Designing an antibody Fv against a Geodermatophilus YD repeat-containing protein

A tryptophan on a strand near the C-terminus is the landmark of this site, which also includes a helix bearing valines and charged residues, and a proline-containing tail. The target is a YD repeat-containing protein from Geodermatophilus, or possibly one domain of it.

Target: MTRYRLTTADGSVLREWDAADARTAEDEAVRTVEEHRASDPQGAAGYLLTDEGGGDVARWGPVAP

Starting Fv: VH: QVQLVQSGAEVKKPGSSVKVSCKASGGSIRRSDISWVRQAPGQGLEWMGWIVALLDLTNYAQKFQGRVIITADESSNTAYMELNSLKSEDTAVYYCAKGEITEVIIGGEQKYTYDDIWGQGTMVTVSS VL: DIVLTQTPLSLPVSLGDQASISCRSSQSLLNSNGNNYLHWYLQKPGQSPKLLIYKASNRASGVPDRFSGSGSGTDFTLKISRVEAEDLGVYFCSQDISLATATFGAGTKLELK

Folding the sequences together gives this model.
Amino acid sequence: MTRYRLTTADGSVLREWDAADARTAEDEAVRTVEEHRASDPQGAAGYLLTDEGGGDVARWGPVAP
Amino acid sequence: QVQLVQSGAEVKKPGSSVKVSCKASGGSIRRSDISWVRQAPGQGLEWMGWIVALLDLTNYAQKFQGRVIITADESSNTAYMELNSLKSEDTAVYYCAKGEITEVIIGGEQKYTYDDIWGQGTMVTVSS
Amino acid sequence: DIVLTQTPLSLPVSLGDQASISCRSSQSLLNSNGNNYLHWYLQKPGQSPKLLIYKASNRASGVPDRFSGSGSGTDFTLKISRVEAEDLGVYFCSQDISLATATFGAGTKLELK
Repeated sequence: MTRYRLTTADGSVLREWDAADARTAEDEAVRTVEEHRASDPQGAAGYLLTDEGGGDVARWGPVAP
Repeated sequence: QVQLVQSGAEVKKPGSSVKVSCKASGGSIRRSDISWVRQAPGQGLEWMGWIVALLDLTNYAQKFQGRVIITADESSNTAYMELNSLKSEDTAVYYCAKGEITEVIIGGEQKYTYDDIWGQGTMVTVSS
Repeated sequence: DIVLTQTPLSLPVSLGDQASISCRSSQSLLNSNGNNYLHWYLQKPGQSPKLLIYKASNRASGVPDRFSGSGSGTDFTLKISRVEAEDLGVYFCSQDISLATATFGAGTKLELK
């Protein structure tokens, strides 16, 4: 199990949790993002999923990683 | 590997609209952020906006707000950029692009590498 | 808007030279996660742009180690230790610190003397 963190573009933490691997964490992050957008459709424009080492696991943002 | 293939060149009159397509192959666009970037002849790169198809999440550069519409169709694995109210200054090559994040294990450590994929570009010429 | 200023705009070189390109940002590109969201692209003549360096200092897949990036905050540098013919073209820096929008520098043309 590895710890993951999902943040919005301004650095706010939406969720922290343990998942078996990065693919599982990404799938779970997608659900959290969908829920967040449903509750605040004009809210954050970008999201970043990181692991406990600070590595970017996934991002939903503009051109470059 | 994912490839992005764009629609062909277009010649447009001022005041009209253009819709450029960007079809992905070798992978789904569903979870990807697709950016649109343009380049006027002899000029630099200008970011226009992006979309994440899974989330129907878009954002546009302020300069294009109100004139650009970026959409995606998961069933055809294609993203679109529509630019309205064309002016001669909109003459440019239009690119779609996406980033790729790959998990790798180096020396027993989990690390991430990044790459990008660009379409071939679509020339849009706006002239009277 | 965050402005990226590249210098020089034109950099004439001989093959085998070291080349150095600067990108200065009007605002800090350093995120609280410790990463600088500053990236470098190369556009070769007649081609689409291609990522070289992401997050200031990390080489993209397949990029030779003669390319290195450095800097933090507002000042960033791309170095090419020994210029080869395939390195010629226009280099752009870009930023996406907000994770919502991006901007590009004006470009630096690396060309033969």

The structures and binding effects here are computed, and none has been measured. Binder residues are marked HC (heavy chain) or LC (light chain) and numbered sequentially along each chain. Unmarked residues are the target's.

Round 1 pairs HC S35T with LC S98Y. HC Ser35 in CDR-H1 grazes Pro62 and Val63, while LC Ser98 in CDR-L3 grazes Ala9. Relative to the starting design, the pair makes an equivalent predicted binder. The threonine makes no steady contact and the tyrosine only brushes Ala9, so both seem peripheral. The start remains the current lead.

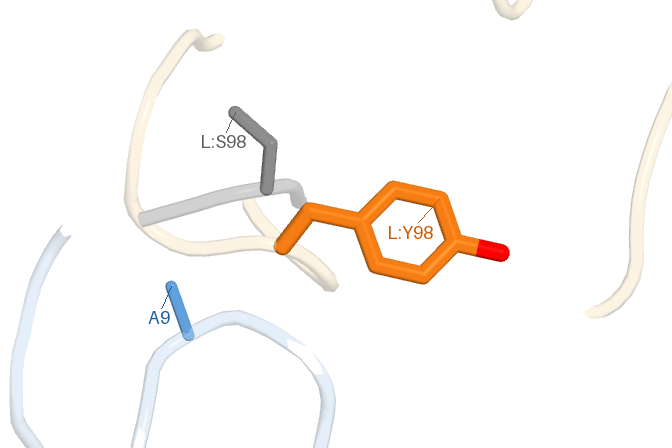
LC S98Y near Ala9, with the old side chain gray, the new one orange and target residues blue. These views use one predicted model apiece and draw its polar contacts as dashes; the description keeps to bonds found in a majority of the models.

Round 2 tries HC L57I in CDR-H2, where the leucine rests against Arg37. Versus the current lead, it is predicted to bind equally well. The isoleucine just reaches Ala45, and the pose shifts, gaining contacts on the helix while losing others, which may balance out.

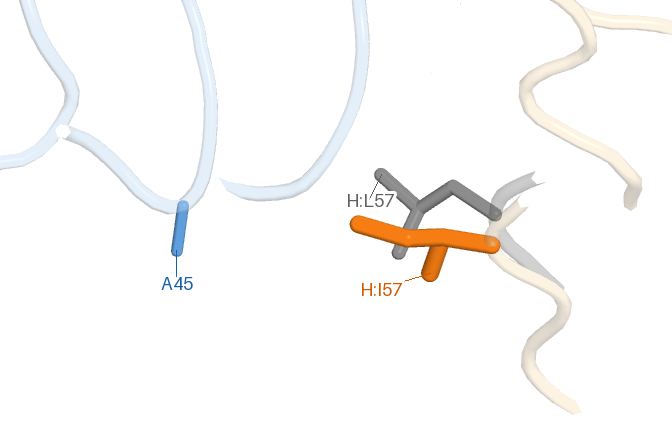
HC L57I near Ala45, with the old binder laid onto the new pose.

Round 3 makes HC L54G, removing a CDR-H2 leucine that touches Val30. The change spares predicted affinity. Glycine merely skims Glu34, suggesting that the leucine contributes little in this pose.

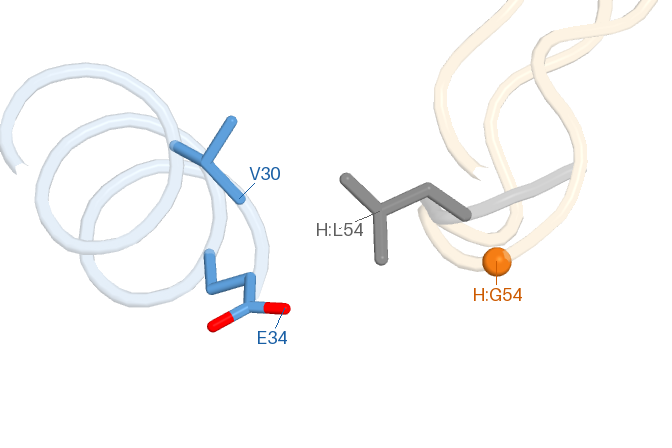
HC L54G with Val30 and Glu34.

Round 4 combines HC S35L, HC L54M and LC N33W. HC Ser35 grazes the tail, HC Leu54 touches Val30, and LC Asn33 in CDR-L1 brushes Leu48. The result is an equivalent binder in the model. The methionine spans Val30 and Trp60, the tryptophan covers Arg5, Thr7 and Leu48, and HC Leu35 has no steady partner. The extra contact brings no evident benefit.

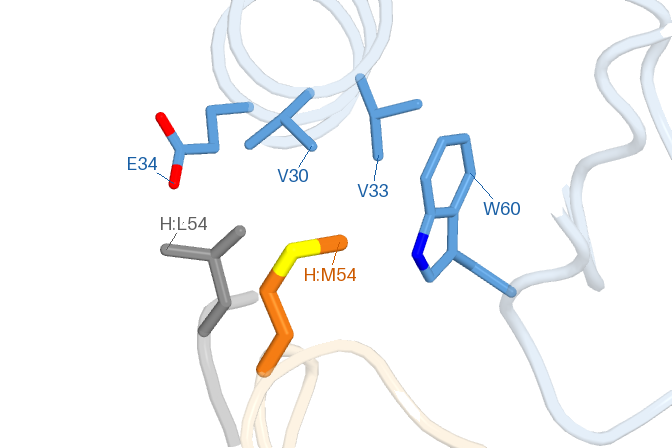
HC L54M with Val30, Val33, Glu34 and Trp60.

Round 5 tries HC Y112M in CDR-H3, where the tyrosine lies against Val57. It is expected to bind as well as the current lead. Methionine only grazes Ala22, so the ring appears dispensable. The starting design still stands.

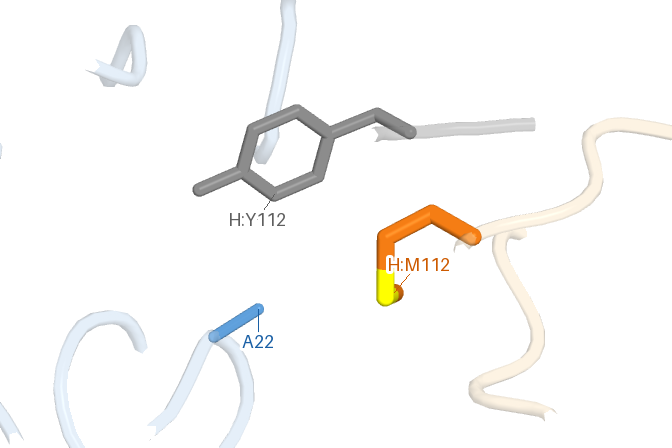
HC Y112M near Ala22, with the old binder laid onto the new pose.

Round 6 joins HC R31Y and HC Y112R. HC Arg31 in CDR-H1 forms a salt bridge with Asp27 and a backbone hydrogen bond to Trp60, and HC Tyr112 touches Val57. The pair greatly boosts predicted affinity and becomes the current lead. HC Tyr31 keeps the backbone bond and leans on Val30, while HC Arg112 keeps Val57 and pairs with Asp51. The pose shifts, bringing HC Arg30 to Glu34 and breaking LC salt bridges to Asp56 and Arg59. A ring plausibly suits the valine, and a positive charge the acidic patch, but neither change is isolated.

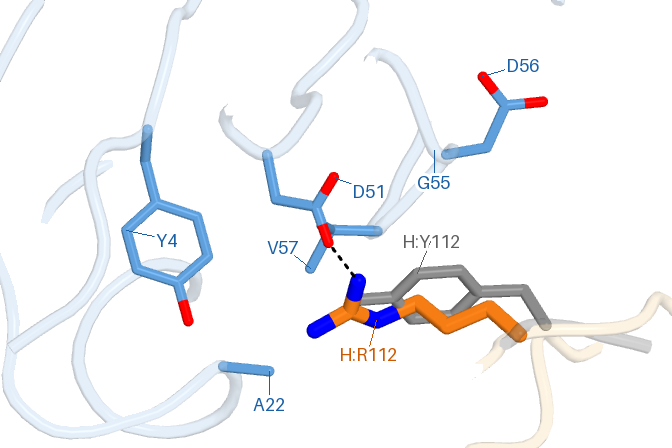
HC Y112R with Ala22, Asp51, Asp56 and Val57.

Round 7 makes LC I97G and LC T101Q, at CDR-L3 positions without steady target contact. Together they make a poorer predicted binder. The glycine brushes Val63 and the glutamine stays free. Despite some new LC contacts, HC Asp56 loses its salt bridge to Arg37 and HC Tyr114 its hydrogen bond to the target's Asp56, so the cost may be indirect.

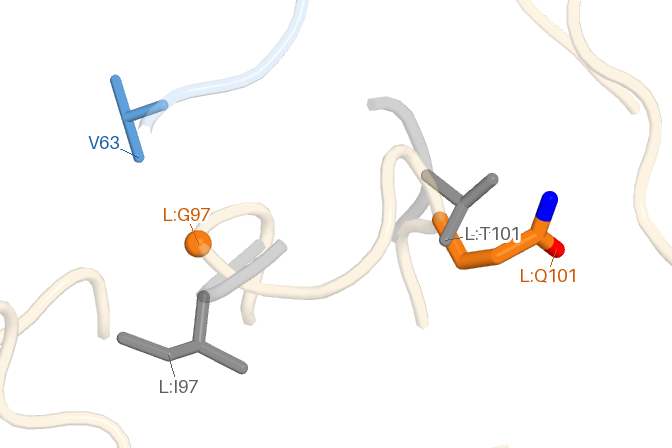
LC I97G and LC T101Q with Val63, the old binder laid onto the new pose.

Round 8 combines HC Y31F, HC V52P and LC L99K. HC Tyr31 touches Val30 and Trp60, HC Val52 in CDR-H2 sits on Trp60 and Gly61, and LC Leu99 lies along Pro62 to Ala64. This variant is predicted to bind far worse. Its placement is too uncertain to read contacts from. Proline could distort CDR-H2, or lysine could suit the nonpolar tail poorly.

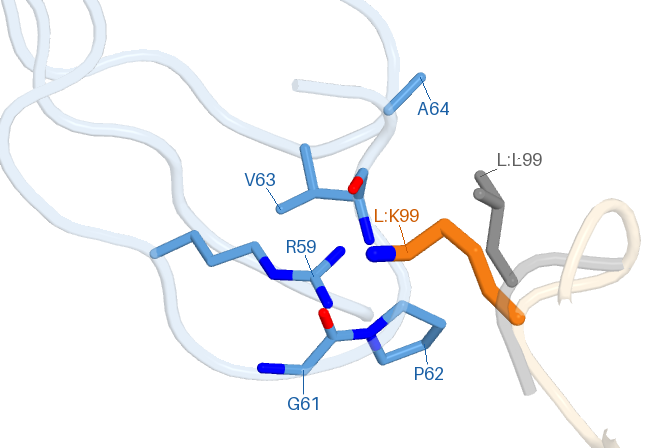
LC L99K with Arg59 and Gly61 to Ala64, the variant laid onto the earlier pose.

Round 9 brings together HC L54F, HC G99L and LC I97G. HC Leu54 now touches Val33, Glu34 and Trp60, while HC Gly99 in CDR-H3 and LC Ile97 have no steady partners. The set boosts predicted affinity and becomes the current lead. Phenylalanine meets the same residues, perhaps filling the space between helix and strand better. HC Leu99 stays off the target and LC Gly97 grazes Val63. The pose also shifts, bringing HC Asp33 onto Trp60 and HC Ile101 onto Arg59, so the credit cannot be assigned.

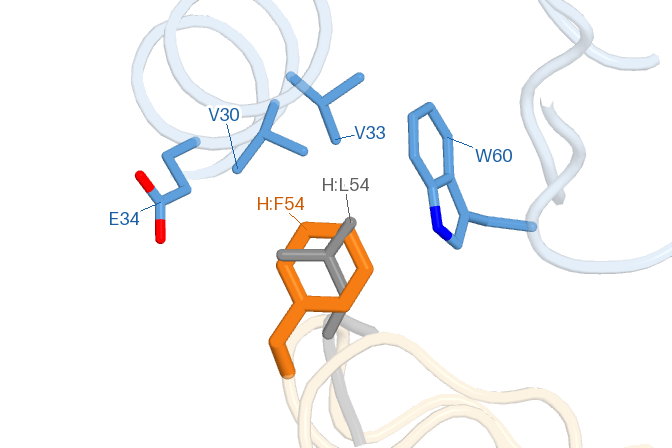
HC L54F with Val30, Val33, Glu34 and Trp60.

Round 10 makes LC Y37F, LC D96G and LC G97V. LC Tyr37 in CDR-L1 hydrogen bonds to Asp56 and touches Val63, LC Asp96 pairs with Arg59, and LC Gly97 grazes Val63. The result is a far poorer binder in the model. Phenylalanine keeps only Val63, the new glycine skims the tail, and valine has no steady contact. The pose shifts, and although HC Asp33 takes over Arg59, losing the LC polar anchors probably hurts.

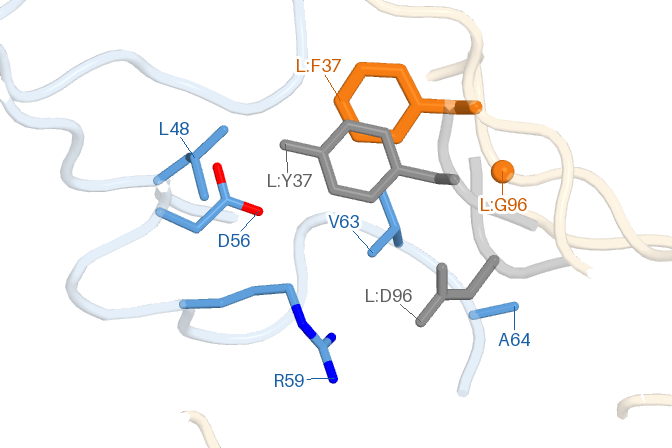
LC Y37F and LC D96G with Asp56, Arg59, Val63 and Ala64.

Round 11 tries HC D33N in CDR-H1, where the aspartate touches Trp60 and hydrogen bonds to the Gly61 backbone. Versus the current lead, it is predicted to bind equally well, and it is not kept. Asparagine bonds to the backbone of Arg59 and Gly61, suggesting that the charge is unnecessary.

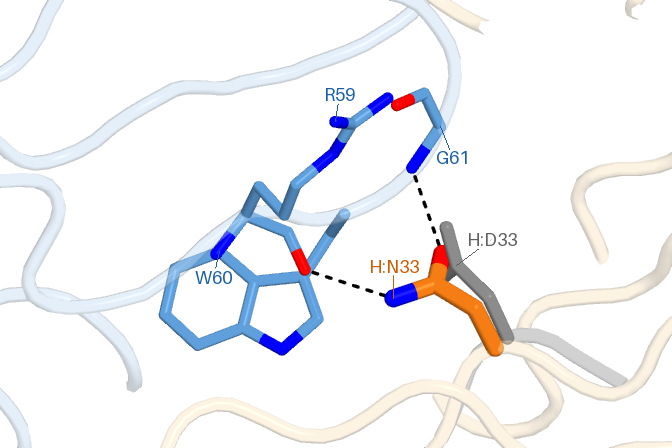
HC D33N with Arg59, Trp60 and Gly61.

Round 12 pairs HC D33H, at the same aspartate, with LC S32F, where a CDR-L1 serine brushes Pro65. The pair compromises predicted affinity. Histidine keeps the Gly61 bond but not the Trp60 contact, and phenylalanine only skims Ala64 and Pro65. HC Arg112 loses a salt bridge to Glu26, which may contribute.

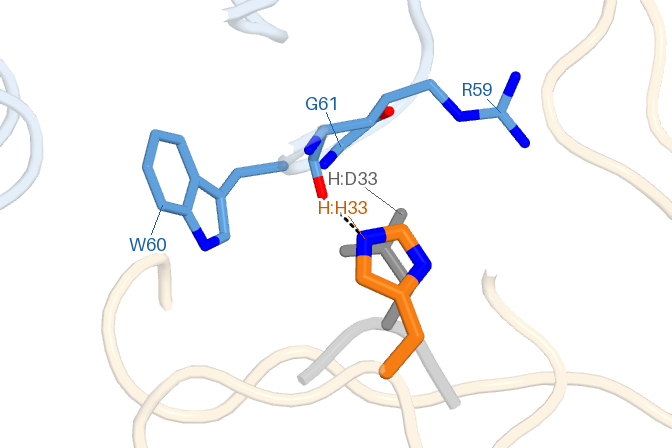
HC D33H with Arg59, Trp60 and Gly61.

Round 13 makes HC F54R and LC S32L. HC Phe54 contacts Val33, Glu34 and Trp60, and LC Ser32 brushes Pro65. They make a far poorer predicted binder. Arginine pairs with Glu34, but HC Arg30 loses that same partner, and the leucine has no steady contact. The variant seems to give up nonpolar packing merely to swap salt bridges.

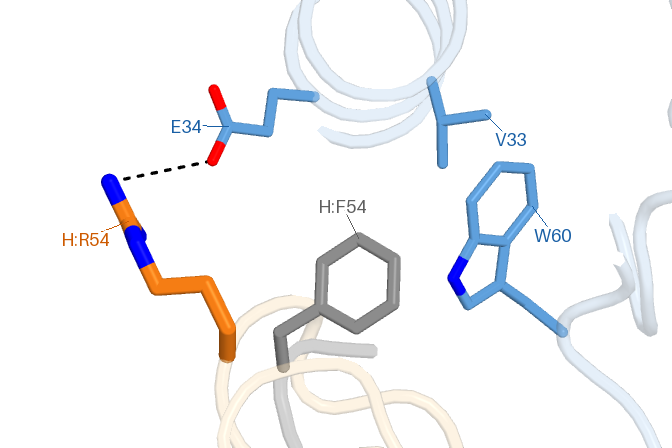
HC F54R with Val33, Glu34 and Trp60.

Round 14 combines HC F54L, HC L55F and HC Y114W. HC Phe54 lies between helix and strand, HC Leu55 touches Val33, Arg37 and Tyr47, and HC Tyr114 in CDR-H3 hydrogen bonds to Asp56 and Arg59. The variant is expected to bind worse. HC Phe55 spreads across the helix and Trp60, HC Leu54 touches only Val30, and the tryptophan keeps its neighbors without hydrogen bonds. HC Arg30 and HC Tyr31 also lose their holds, perhaps outweighing the added packing.

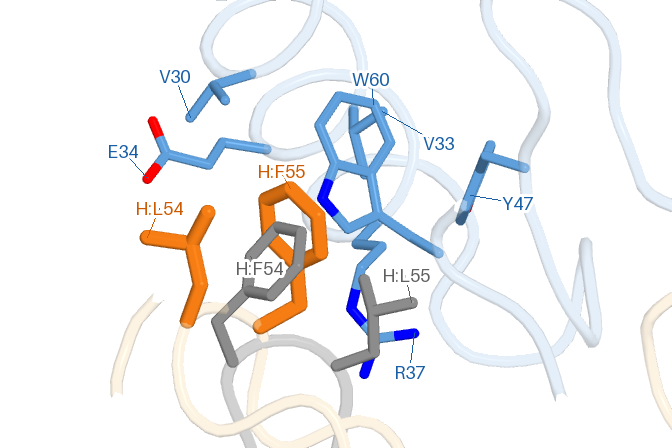
HC L55F and HC F54L with Val30, Val33, Glu34, Arg37, Tyr47 and Trp60.

Round 15 pairs HC R112Y with HC Y114W. HC Arg112 bridges to Glu26 and bonds to the Val57 backbone, while HC Tyr114 bonds to Asp56 and Arg59. The pair compromises predicted affinity. The new tyrosine contacts Ala22, Gly55 and Val57 and bonds to Asp51, the tryptophan simply rests on Asp56, and HC Ile101 loses Val57 to Arg59. The new rings apparently cannot replace the original polar links.

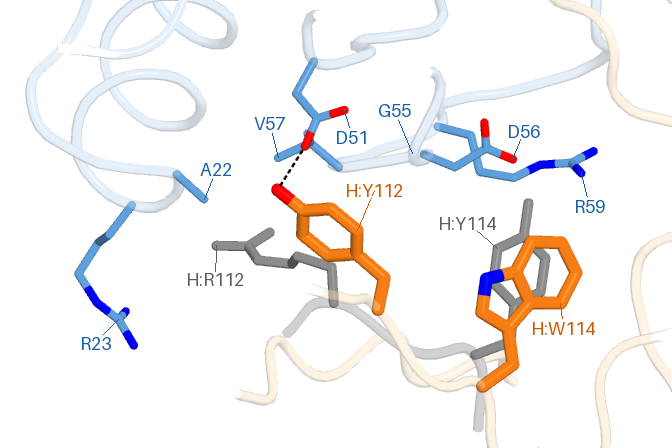
HC R112Y and HC Y114W with Ala22, Asp51, Asp56, Val57 and Arg59.

Round 16 makes HC I101W and LC Y37V. HC Ile101 in CDR-H3 lies along Asp56 to Arg59, and LC Tyr37 holds Asp56 and Val63. The result is a far poorer predicted binder. Tryptophan only grazes the strand, valine has no steady contact, and HC Tyr114 loses its hydrogen bonds. Too much bulk at one position, too little reach at the other, or both could be responsible.

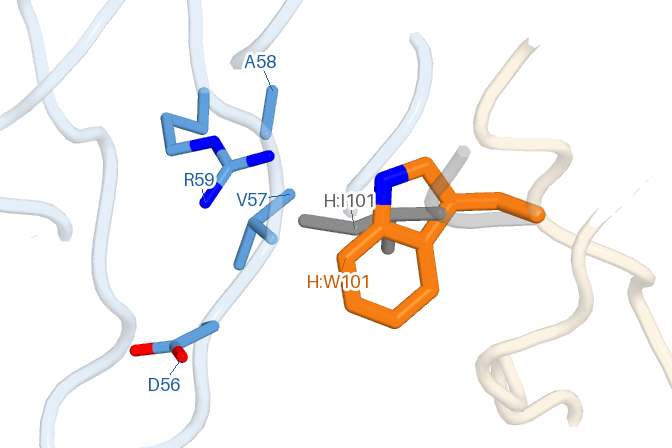
HC I101W with Asp56, Val57, Ala58 and Arg59.

Round 17 tries HC V52R, where the valine sits against Trp60. Versus the current lead, it is predicted to bind far worse. No reliable placement emerges. A long, charged side chain probably cannot fit this nonpolar spot.

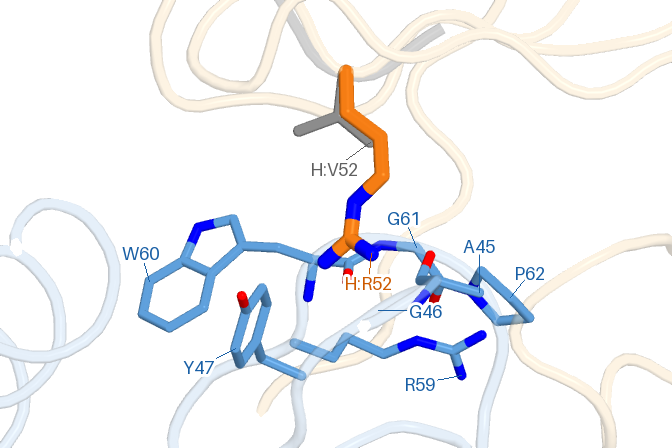
HC V52R with Tyr47 and Arg59 to Pro62, the variant laid onto the earlier pose.

Round 18 tries HC L57S, where the leucine now touches Ala45. The change boosts predicted affinity and becomes the current lead. Serine has no steady contact, so its own interactions do not explain the gain. HC Val52 reaches Gly61 and HC Leu55 reaches Trp60, although HC Tyr114 loses its Arg59 bond. Less bulk may let CDR-H2 settle closer.

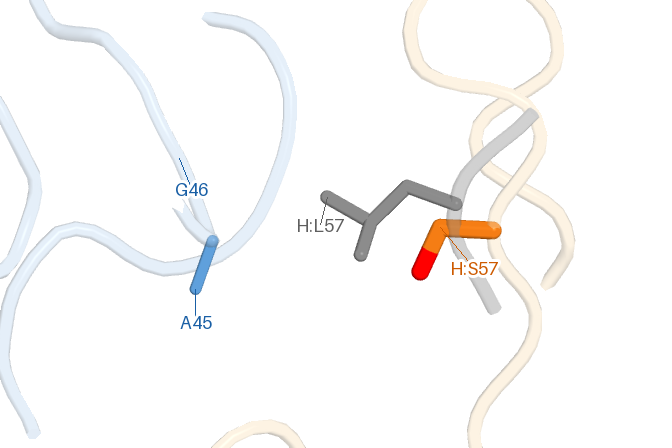
HC L57S with Ala45 and Gly46.

This design is the best overall, with a confidently modelled interface and far better predicted binding than the start. It carries HC R31Y, L54F, L57S, G99L and Y112R, plus LC I97G.

Final Fv: VH: QVQLVQSGAEVKKPGSSVKVSCKASGGSIRYSDISWVRQAPGQGLEWMGWIVAFLDSTNYAQKFQGRVIITADESSNTAYMELNSLKSEDTAVYYCAKLEITEVIIGGEQKRTYDDIWGQGTMVTVSS VL: DIVLTQTPLSLPVSLGDQASISCRSSQSLLNSNGNNYLHWYLQKPGQSPKLLIYKASNRASGVPDRFSGSGSGTDFTLKISRVEAEDLGVYFCSQDGSLATATFGAGTKLELK

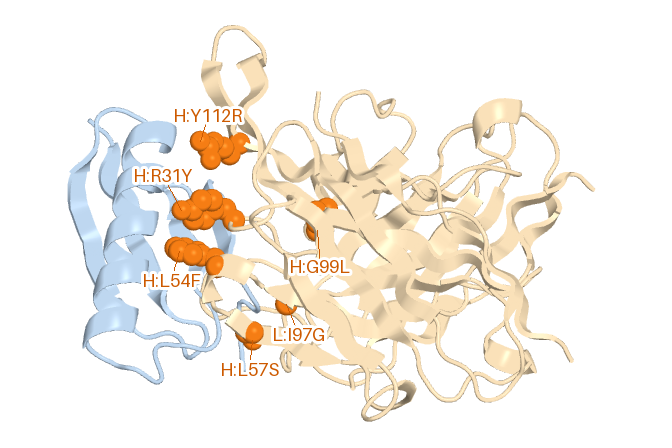
The final complex, with the target pale blue, the binder pale orange and side chains that differ from the start as orange spheres.

The predictions favor a nonpolar surface around Trp60 and the helix valines, built from compact HC Val52, aromatic HC Tyr31 and HC Phe54, and HC Leu55. HC position 33 accepts aspartate or asparagine against the Gly61 backbone, and a small serine is preferred at HC position 57. Along the strand they favor HC Ile101, with polar partners around it: HC Tyr114, LC Tyr37 and LC Lys55 for Asp56, and LC Asp96 for Arg59. HC Arg112 and HC Arg30 complement Glu26 and Glu34, while LC Gly97 and LC Leu99 hold the tail through backbone bonds.

The clearest thing to avoid is arginine at HC position 52. On evidence from combined changes, the predictions also disfavor arginine at HC position 54, tryptophan at HC positions 101 and 114, and removing the polar groups that meet Asp56 and Arg59.